# Substitutions in a nanobody against an L,D-TPase domain protein

The starting design is a nanobody that rests against several strands of its target, an L,D-TPase catalytic domain-containing protein from Gemmatimonadota.

Target sequence: MALAIAGTMVGGGMDVAQGSTSVRSEAAAERRASSGPFSLVVDLSDRELYVMRGDEVERTYPVAVGKAEHPTPRGAFNVRRLIWNPRWVPPDAEWARNRRARAPGDPRNPMGRVKIFFREPDYYIHGTHQEDTLGQAESHGCIRMRNADVIELARMVMENGGARRSPTWFRQVINRVRSTAEVGLSSPVTLRIRE

Starting nanobody: QVQLVESGGGLVQAGGSLRLSCAASGSTAGFSSMGWYRQAPGKQRELVAAIHKAGFTSYADSVKGRFTISRDNAKNTVYLQMNSLKPGDTAVYYCNLELRIGFNTYDYWGQGTQVTVSS

Here is the predicted structure of the unmutated complex.
């Protein structure tokens, strides 16, 4: 039973320690696969937002989605900006007709703590305090998330969208609820909305 | 109201394979994921693999490429195929079902099944 591997390859050509070899290549491939591209998927029927790294889920969030009369758009979108602590101006729509504008940080502001635009100007993922309807098809075309969840998502979107900030910057926007901050992404984040 | 029954654990030599099954019964409407966690003595329970309602999967780094999770919708059963088992995979394996109702998350757990990998 000859071990052709040990006698010939090691003795003949192994002057170079740097040129090793398939083991390091396989480890590098595994790291690239596990760190795959950052993207978002919203599944409307499941009412879930998936934070993806390549083909794998990194994190999930429950969402509220558009109802049949005002459906959430399907397709592929690019997230290019977001607003921390947004003000709210009621849209020109029947359901919002007797609503008042709300300042940033107002407990009655329906946008909550973050607005993440996926189709300009009127479609975004945003926070909310009205958790009783989340996970059901009860929104007017936008995607709603718990405030704690959209804050986490916004940090990931900024970090992966070319808008990295210091931990101090994030503490300030999180703590100063009346202070609006708009952020543009130099590397748009892909959002796919399906089903 | 939800019950989970695991099967398929046991003793296996290193390099061997096992297939775990978890059958769910009761009200599973609103499930967001099913999967497997494991707990070795003196350690915290850790995720092994999950399959989400939309069909996406999650794996612990330590099991990627060796373990495969799958779901049979008709039988309401999730499977964990465990290949190339190592002594470090020795643990009690728990089936988990995660329900989401609104923003509330409810976890249901099976009784656990022992997996022992001998060197």
């Amino acid at each position: 039973m000859a071990l052709a591997i040990a006698g010939t390859m090691v003795g003949g050509g192994m002057d170079v320690a740097q040129g090793s070899t398939s083991v390091r290549s396989e480890a590098a491939a595994e790291r690239r696969a596990s760190s795959g591209p950052f993207s978002l998927v919203v599944d409307l029927s499941d009412r879930e937002l998936y934070v993806m790294r390549g083909d794998e889920v990194e994190r999930t969030y429950p969402v509220a989605v558009g109802k049949a009369e005002h459906p959430t758009p399907r397709g592929a979108f690019n997230v290019r900006r977001l607003i921390w602590n947004p003000r709210w101006v009621p849209p020109d729509a029947e359901w919002a007709r007797n609503r008042r504008a709300r300042a940033p940080g107002d407990p009655r502001n329906p946008m909550g703590r973050v607005k993440i635009f996926f189709r300009e100007p009127d479609y975004y993922i945003h926070g909310t305090h009205q958790e009783d309807t989340l996970g059901q098809a009860e929104s007017h075309g936008c995607i709603r998330m718990r405030n704690a969840d959209v804050i986490e998502l916004a940090r990931m979107v900024m970090e992966n969208g070319g808008a990295r900030r210091s931990p101090t910057w994030f503490r300030q926007v999180i703590n100063r609820v009346r202070s609006t901050a708009e952020v543009g992404l130099s590397s748009p984040v892909t959002l796919r909305i399906r089903e | 109201q939800v019950q989970l029954v695991e099967s398929g654990g046991g003793l296996v030599q290193a390099g061997g394979s096992l297939r775990l099954s978890c059958a769910a019964s009761g009200s599973t409407a609103g499930f967001s994921s099913m999967g497997w966690y494991r707990q070795a003595p003196g350690k915290q329970r850790e995720l092994v693999a999950a399959i989400h309602k939309a069909g996406f999967t999650s794996y612990a780094d330590s099991v990627k490429g060796r373990f495969t999770i799958s779901r049979d919708n008709a039988k309401n059963t999730v499977y964990l195929q465990m290949n190339s088992l190592k002594p470090g995979d020795t643990a009690v394996y728990y089936c988990n079902l995660e329900l989401r109702i609104g923003f509330n998350t409810y976890d249901y757990w099976g009784q656990g099944t022992q997996v022992t990998v001998s060197s």

Numbering runs sequentially along each chain, not by an antibody scheme, and residues are the nanobody's unless marked as the target's. All structures and changes in binding here come from computation, not measurement.

CDR2 supplies much of the interface. H52 lies against target Y50 and V57, F56 covers target V41, Y50, M52 and V57, and T57 pairs its backbone with that of target V57. In CDR3, R100 forms a salt bridge with target E48, while F103 rests on target P62, L134 and R146. Framework K64 adds a salt bridge to target E56.

## Trial 1: H52Y and N104D

With H52Y and N104D, computed binding goes up. The pose shifts, and the larger tyrosine keeps histidine's contacts with target Y50 and V57 while also reaching target T60. Aspartate turns a glancing contact with target R146 into a salt bridge. Either could explain the gain, and both enter the baseline, the best design so far.

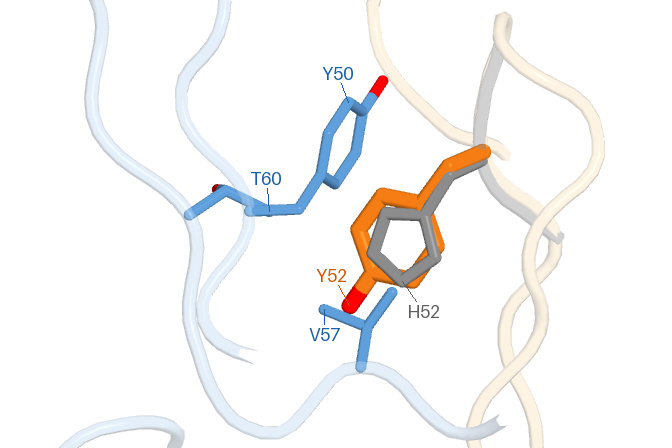
H52Y beside target Y50, V57 and T60, with the old side chain gray, the new one orange and target residues blue. In every panel, a dashed line is a polar contact in that particular model; the text follows the consensus of the predictions, so the two can differ.

## Trial 2: T57V and F103R

T57V with F103R is predicted to be strongly deleterious. No reliable pose emerges, and the baseline stays. Valine could in principle keep threonine's backbone hydrogen bond. Arginine, however, replaces a ring lying against target P62, V63, E131 and R146, and may be repelled by the last of these.

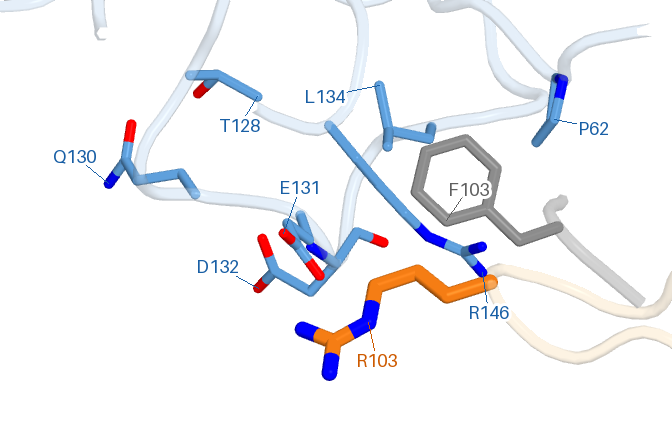
F103R among target residues including P62, E131 and R146.

## Trial 3: A54P and D104N

The modelled interaction gets stronger with A54P and the reversion D104N. Locally, contacts are lost: proline gives up alanine's packing against target Y50 and backbone hydrogen bond to target R194, and asparagine surrenders the salt bridge to target R146. But the pose shifts, bringing F31 onto target D46 and E48 and pairing K53 with target D43. Proline's rigid backbone may favor this seating. Both substitutions are carried forward.

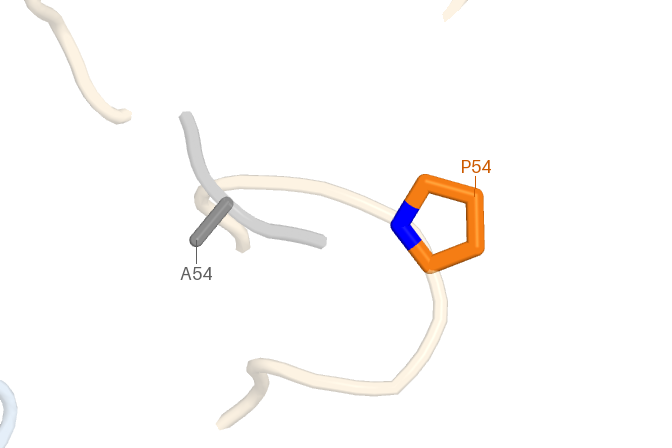
A54P, with the old binder laid onto the new pose and no target residue near enough to draw.

## Trial 4: T28I and S33A

Computed binding goes down with T28I and S33A, so neither is kept. Position 28 has no stable target contact before or after. Alanine lacks the hydroxyl for serine's hydrogen bond to target R24, and the nanobody adopts a different pose, but the paired test cannot say which substitution is responsible.

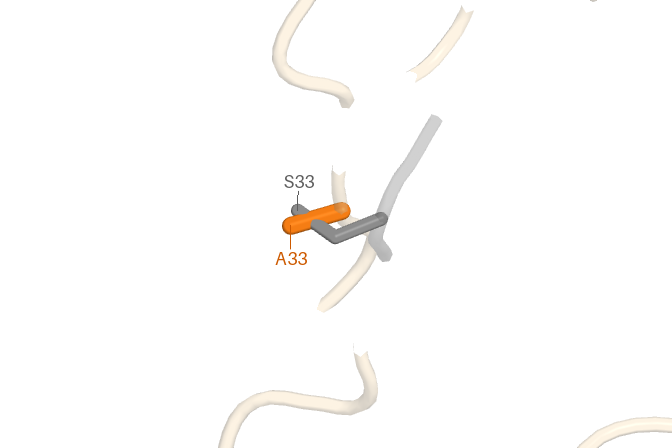
S33A, with no target residue close enough to be shown.

## Trial 5: G35P and F56Y

G35P and F56Y make the modelled interaction much weaker, with no dependable pose. G35 only grazes target R24, but proline there may distort the nanobody's backbone. Tyrosine adds a hydroxyl to a ring seated among target V41, Y50, M52, V57 and R194, a largely nonpolar patch that may accommodate it poorly. Both are dropped.

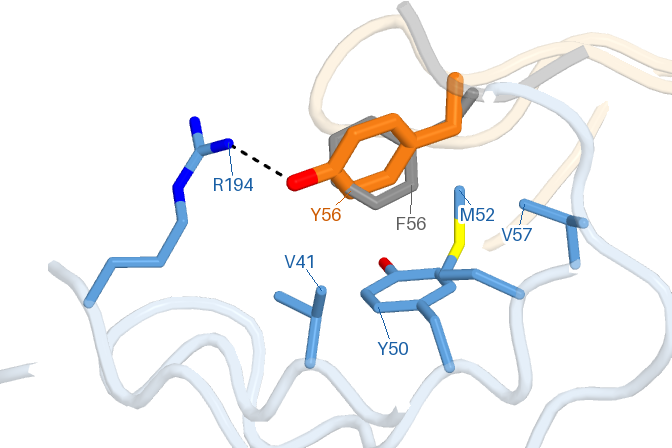
F56Y with target V41, Y50, M52, V57 and R194.

## Trial 6: Y52E and F103K

Y52E and F103K send computed binding sharply down, and the baseline stands. The variant cannot be placed with confidence. In the baseline, Y52 lies against target R24, Y50, V57 and T60, and F103 against target P62 and R146. Flexible, charged chains probably replace these broad rings poorly.

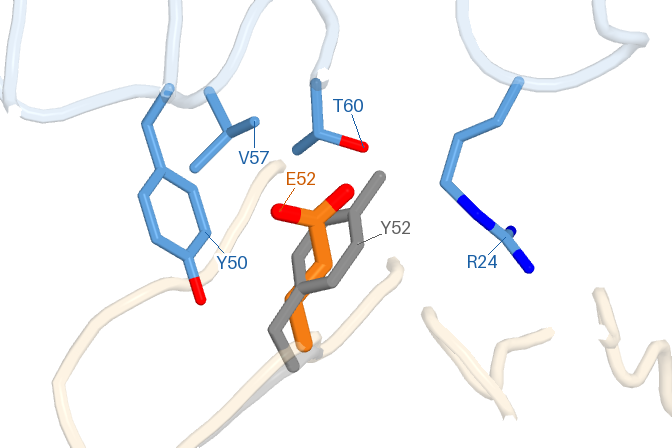
Y52E laid onto the earlier pose, beside target R24, Y50, V57 and T60.

## Trial 7: K53H and T57K

The pair K53H and T57K is predicted to be roughly neutral and is not adopted. In a different pose, histidine packs against and hydrogen-bonds to target D46. Lysine's salt bridges to target D43 and D46 disappear, perhaps offset by moving its charge away from target R194. Position 57 keeps its backbone bond to target V57, which needs no particular side chain.

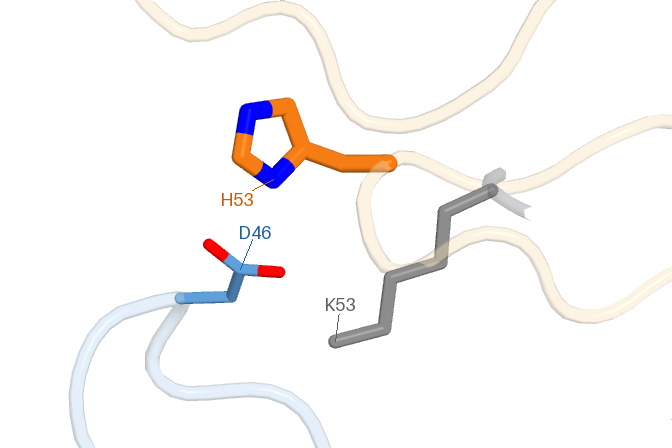
K53H next to target D46.

## Trial 8: F56M and N96F

F56M with N96F is predicted to be deleterious. Methionine retains target Y50, M52 and V57 but loses the ring's contacts with target V41 and R194, while position 96 loses its hydrogen bond to target R24. The shifted pose brings Y37 onto target A27 and L47 onto target R31, apparently without compensating. The baseline is unchanged.

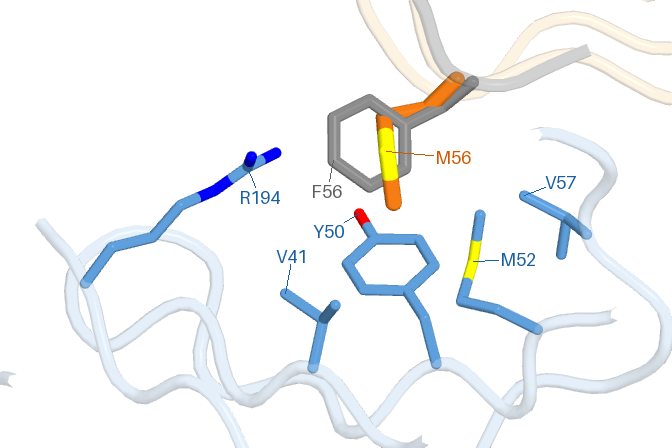
F56M amid target V41, Y50, M52, V57 and R194.

## Trial 9: Y52R and F56G

The modelled interaction gets far weaker with Y52R and F56G, and both are discarded. No trustworthy pose remains. The two rings that share target Y50 and V57 give way to a charged chain and no side chain at all, which probably dismantles the hydrophobic center of the interface.

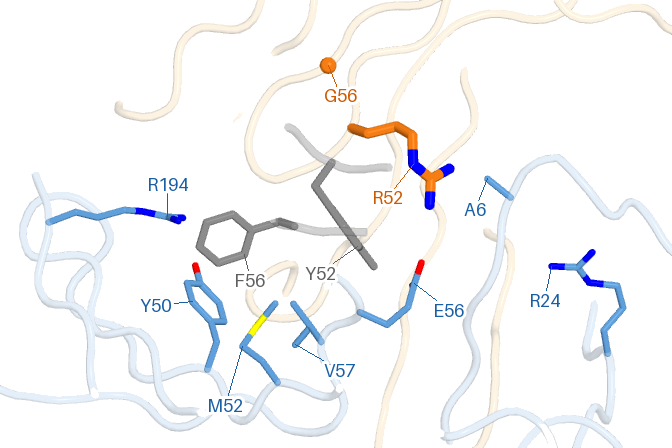
Y52R and F56G with target residues including Y50, M52 and V57.

## Trial 10: F31L and F56M

Computed binding falls steeply with F31L and F56M, leaving the baseline in place. The pose is unresolved. Both substitutions preserve hydrophobicity, so shape may matter: flat rings could fit better against target D46 and E48 at position 31, and around target M52 at position 56.

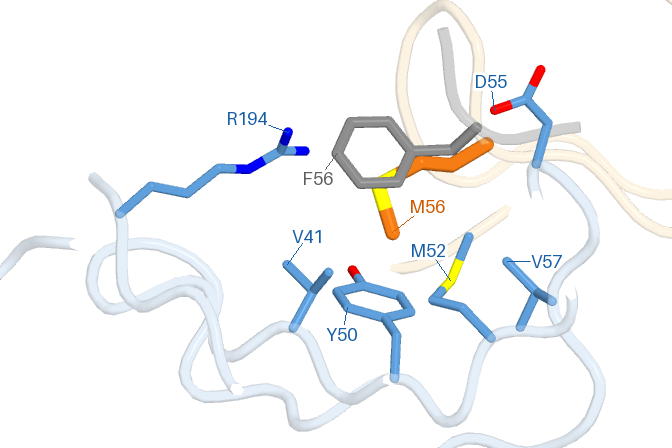
F56M with nearby target residues, including V41, Y50, M52 and D55.

## Trial 11: L97Y and R100H

L97Y and R100H are predicted to be highly deleterious and are set aside. Position 97 loses only a faint contact with target R24. Arginine 100 offers a salt bridge to target E48, a hydrogen bond to target T60 and packing against target P62. In the shifted pose, the shorter, mostly neutral histidine manages just a hydrogen bond to target E48, making it the likelier cause.

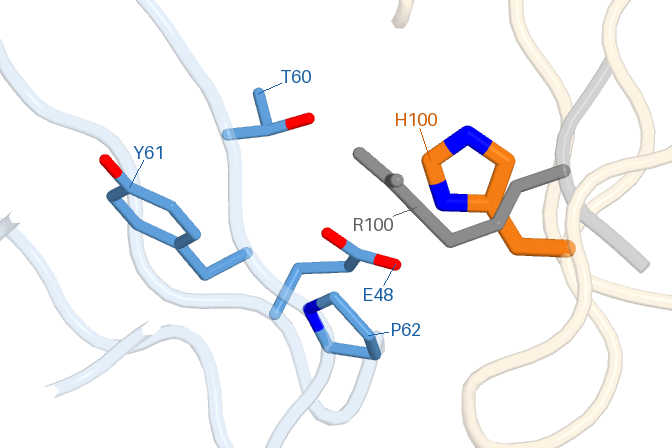
R100H beside target E48, T60, Y61 and P62.

## Trial 12: S33N and Y108L

With S33N and Y108L, the modelled interaction weakens greatly, so neither is retained. Position 33 trades its hydrogen bond to target R24 for slight contact with target Y50 and T60, while position 108 has no lasting contact either way. As the pose shifts, P54 meets target D46 and Y50, F31 leaves target D46 and E48, and K53 loses target D43. These changes do not clearly explain so large a drop.

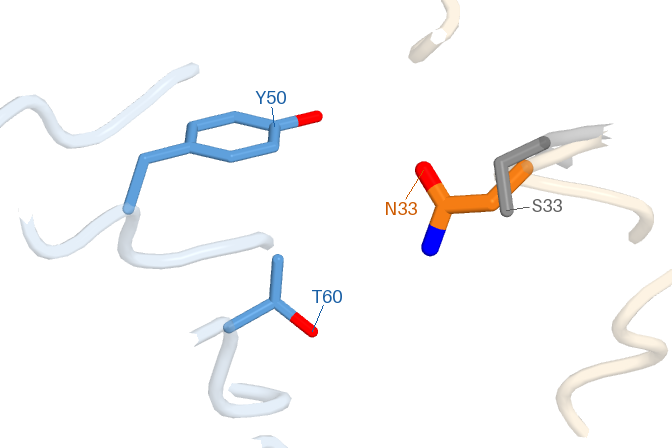
S33N near target Y50 and T60.

## Trial 13: F31E and E98D

F31E and E98D lower computed binding severely, and the baseline holds. There is no convincing pose, but glutamate at 31 would face the acidic target D46 and E48, where repulsion is plausible. Aspartate also shortens the side chain that lies against target R24.

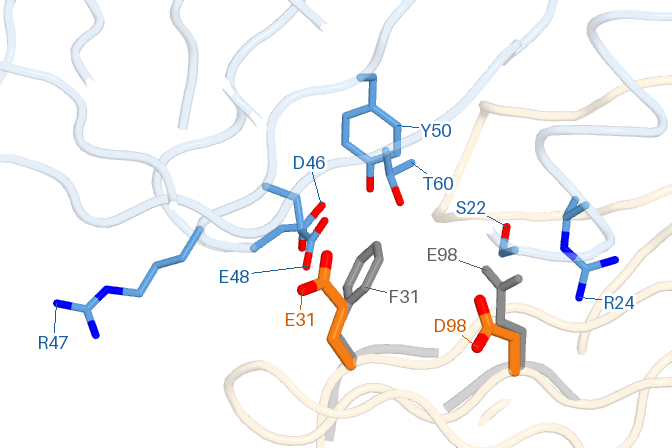
F31E and E98D laid onto the earlier pose, with target residues including R24, D46 and E48.

## Trial 14: F56Y and Y106I

F56Y, now with Y106I, is again predicted to be very deleterious. The pose is uncertain and the pair is rejected. A second loss with tyrosine at 56 adds suspicion of its hydroxyl, although replacing Y106, which rests on target V16, may contribute.

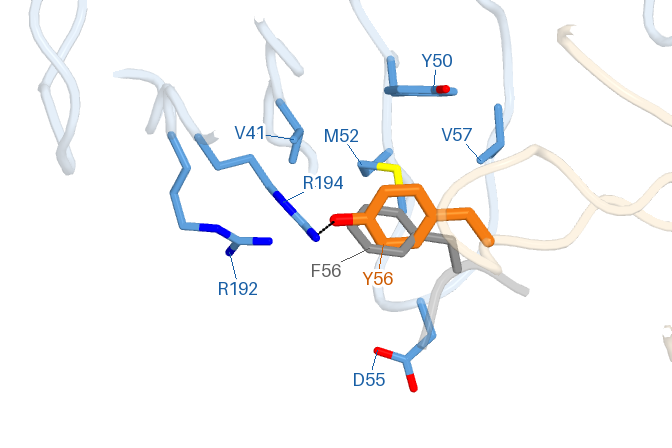
F56Y among target residues including V41, Y50, M52 and R192.

## Trial 15: G55R and E98R

Computed binding goes far down with G55R and E98R, and neither is kept. Previously, G55 brushes target D55 and E98 lies against target R24. In a different pose, R55 forms a salt bridge with target D43 and R98 with target E56. Yet these arginines also approach target R194 and R32, respectively, and like-charge repulsion may outweigh the new bridges.

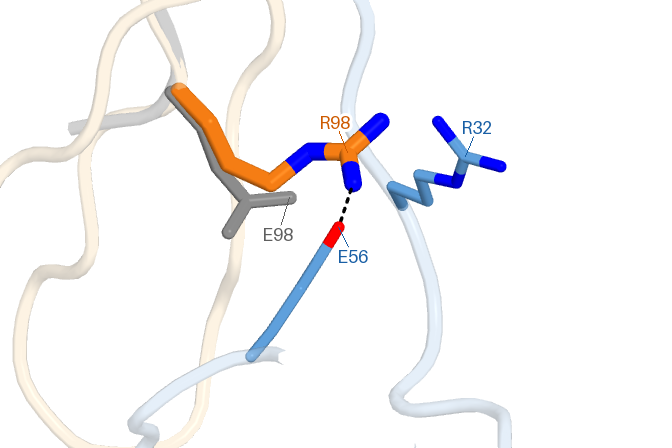
E98R with target R32 and E56.

## Trial 16: F31Y and G55R

F31Y and G55R leave the modelled interaction much weaker, without a credible pose. Tyrosine adds a hydroxyl where F31 meets target D46 and E48. Arginine at 55 features in a second large loss, perhaps because the loop needs glycine's flexibility or because target R194 repels it. The baseline remains.

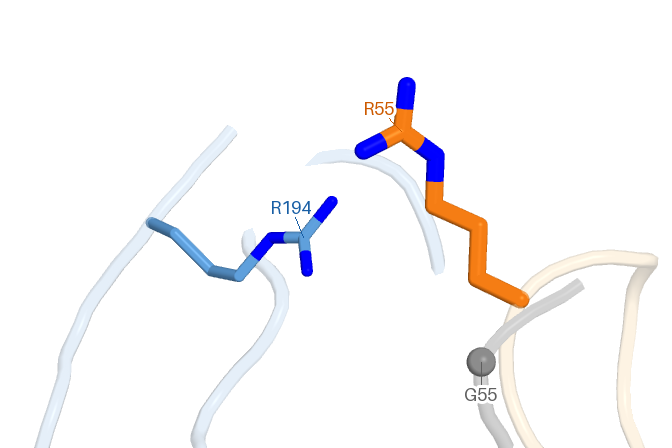
G55R laid onto the earlier pose, near target R194.

## Trial 17: Y52R and F56L

Y52R with F56L is predicted to be severely deleterious and is not carried forward. No pose is well supported. Unlike glycine, leucine preserves some nonpolar bulk at 56, but alongside arginine at 52 it apparently cannot replace two rings over target Y50 and V57.

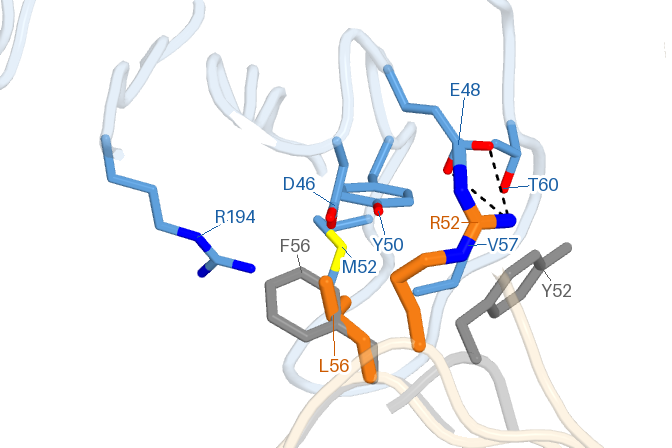
Y52R and F56L with target residues including Y50, M52, V57 and T60.

## Trial 18: S33A and E98Q

Computed binding goes up with S33A and E98Q, and both join the baseline. Each position loses its contact with target R24 and gains no stable replacement. The pose shifts, setting P54 against target Y50, while F31 leaves target D46 and E48 and K53 loses target D43. The contacts do not explain the gain, since similar rearrangements accompany the loss in trial 12. S33A also appears in the unfavorable trial 4, so its partner substitution seems to matter.

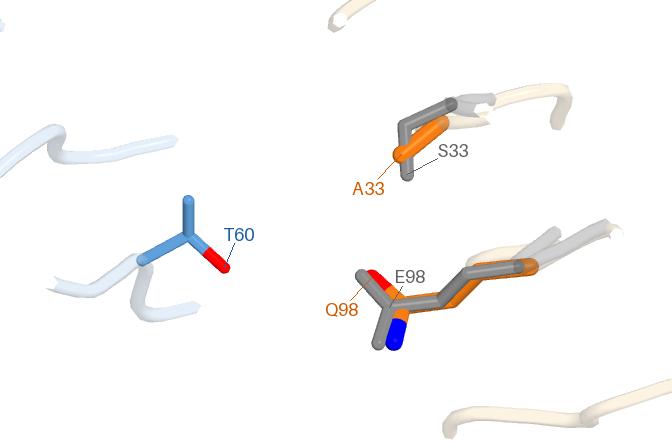
E98Q and S33A, with target T60.

## The resulting design

The best design comes from trial 18 and carries S33A, H52Y, A54P and E98Q. Its predicted binding is far stronger than the starting design's, and its interface is modelled with confidence.

Final nanobody: QVQLVESGGGLVQAGGSLRLSCAASGSTAGFSAMGWYRQAPGKQRELVAAIYKPGFTSYADSVKGRFTISRDNAKNTVYLQMNSLKPGDTAVYYCNLQLRIGFNTYDYWGQGTQVTVSS

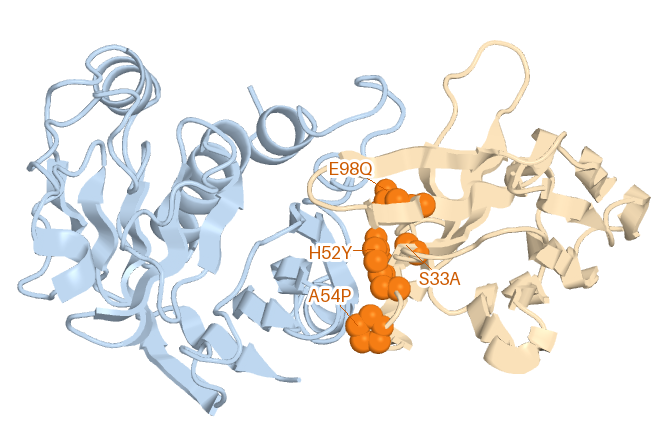
The final complex, with the target pale blue, the binder pale orange and side chains that differ from the start as orange spheres.

## What this target wants

The predictions favor aromatic rings over target Y50 and V57: tyrosine at 52, which also reaches target T60, and phenylalanine at 56, which extends to target V41 and M52. Proline fits at 54, and position 57 contributes through its backbone. Around this center, K53, K64 and R100 pair with target D46, E56 and E48, respectively, although histidine appears tolerable at 53. At target R146, the models favor a ring at 103 and accept a neutral hydrogen-bonding partner at 104.

They disfavor charges in place of the interface rings, replacements for F56 or F31, arginine at 55 and histidine at 100, though each was tested only alongside another substitution. Extra salt bridges do not reliably raise computed binding, so preserving the aromatic packing comes first.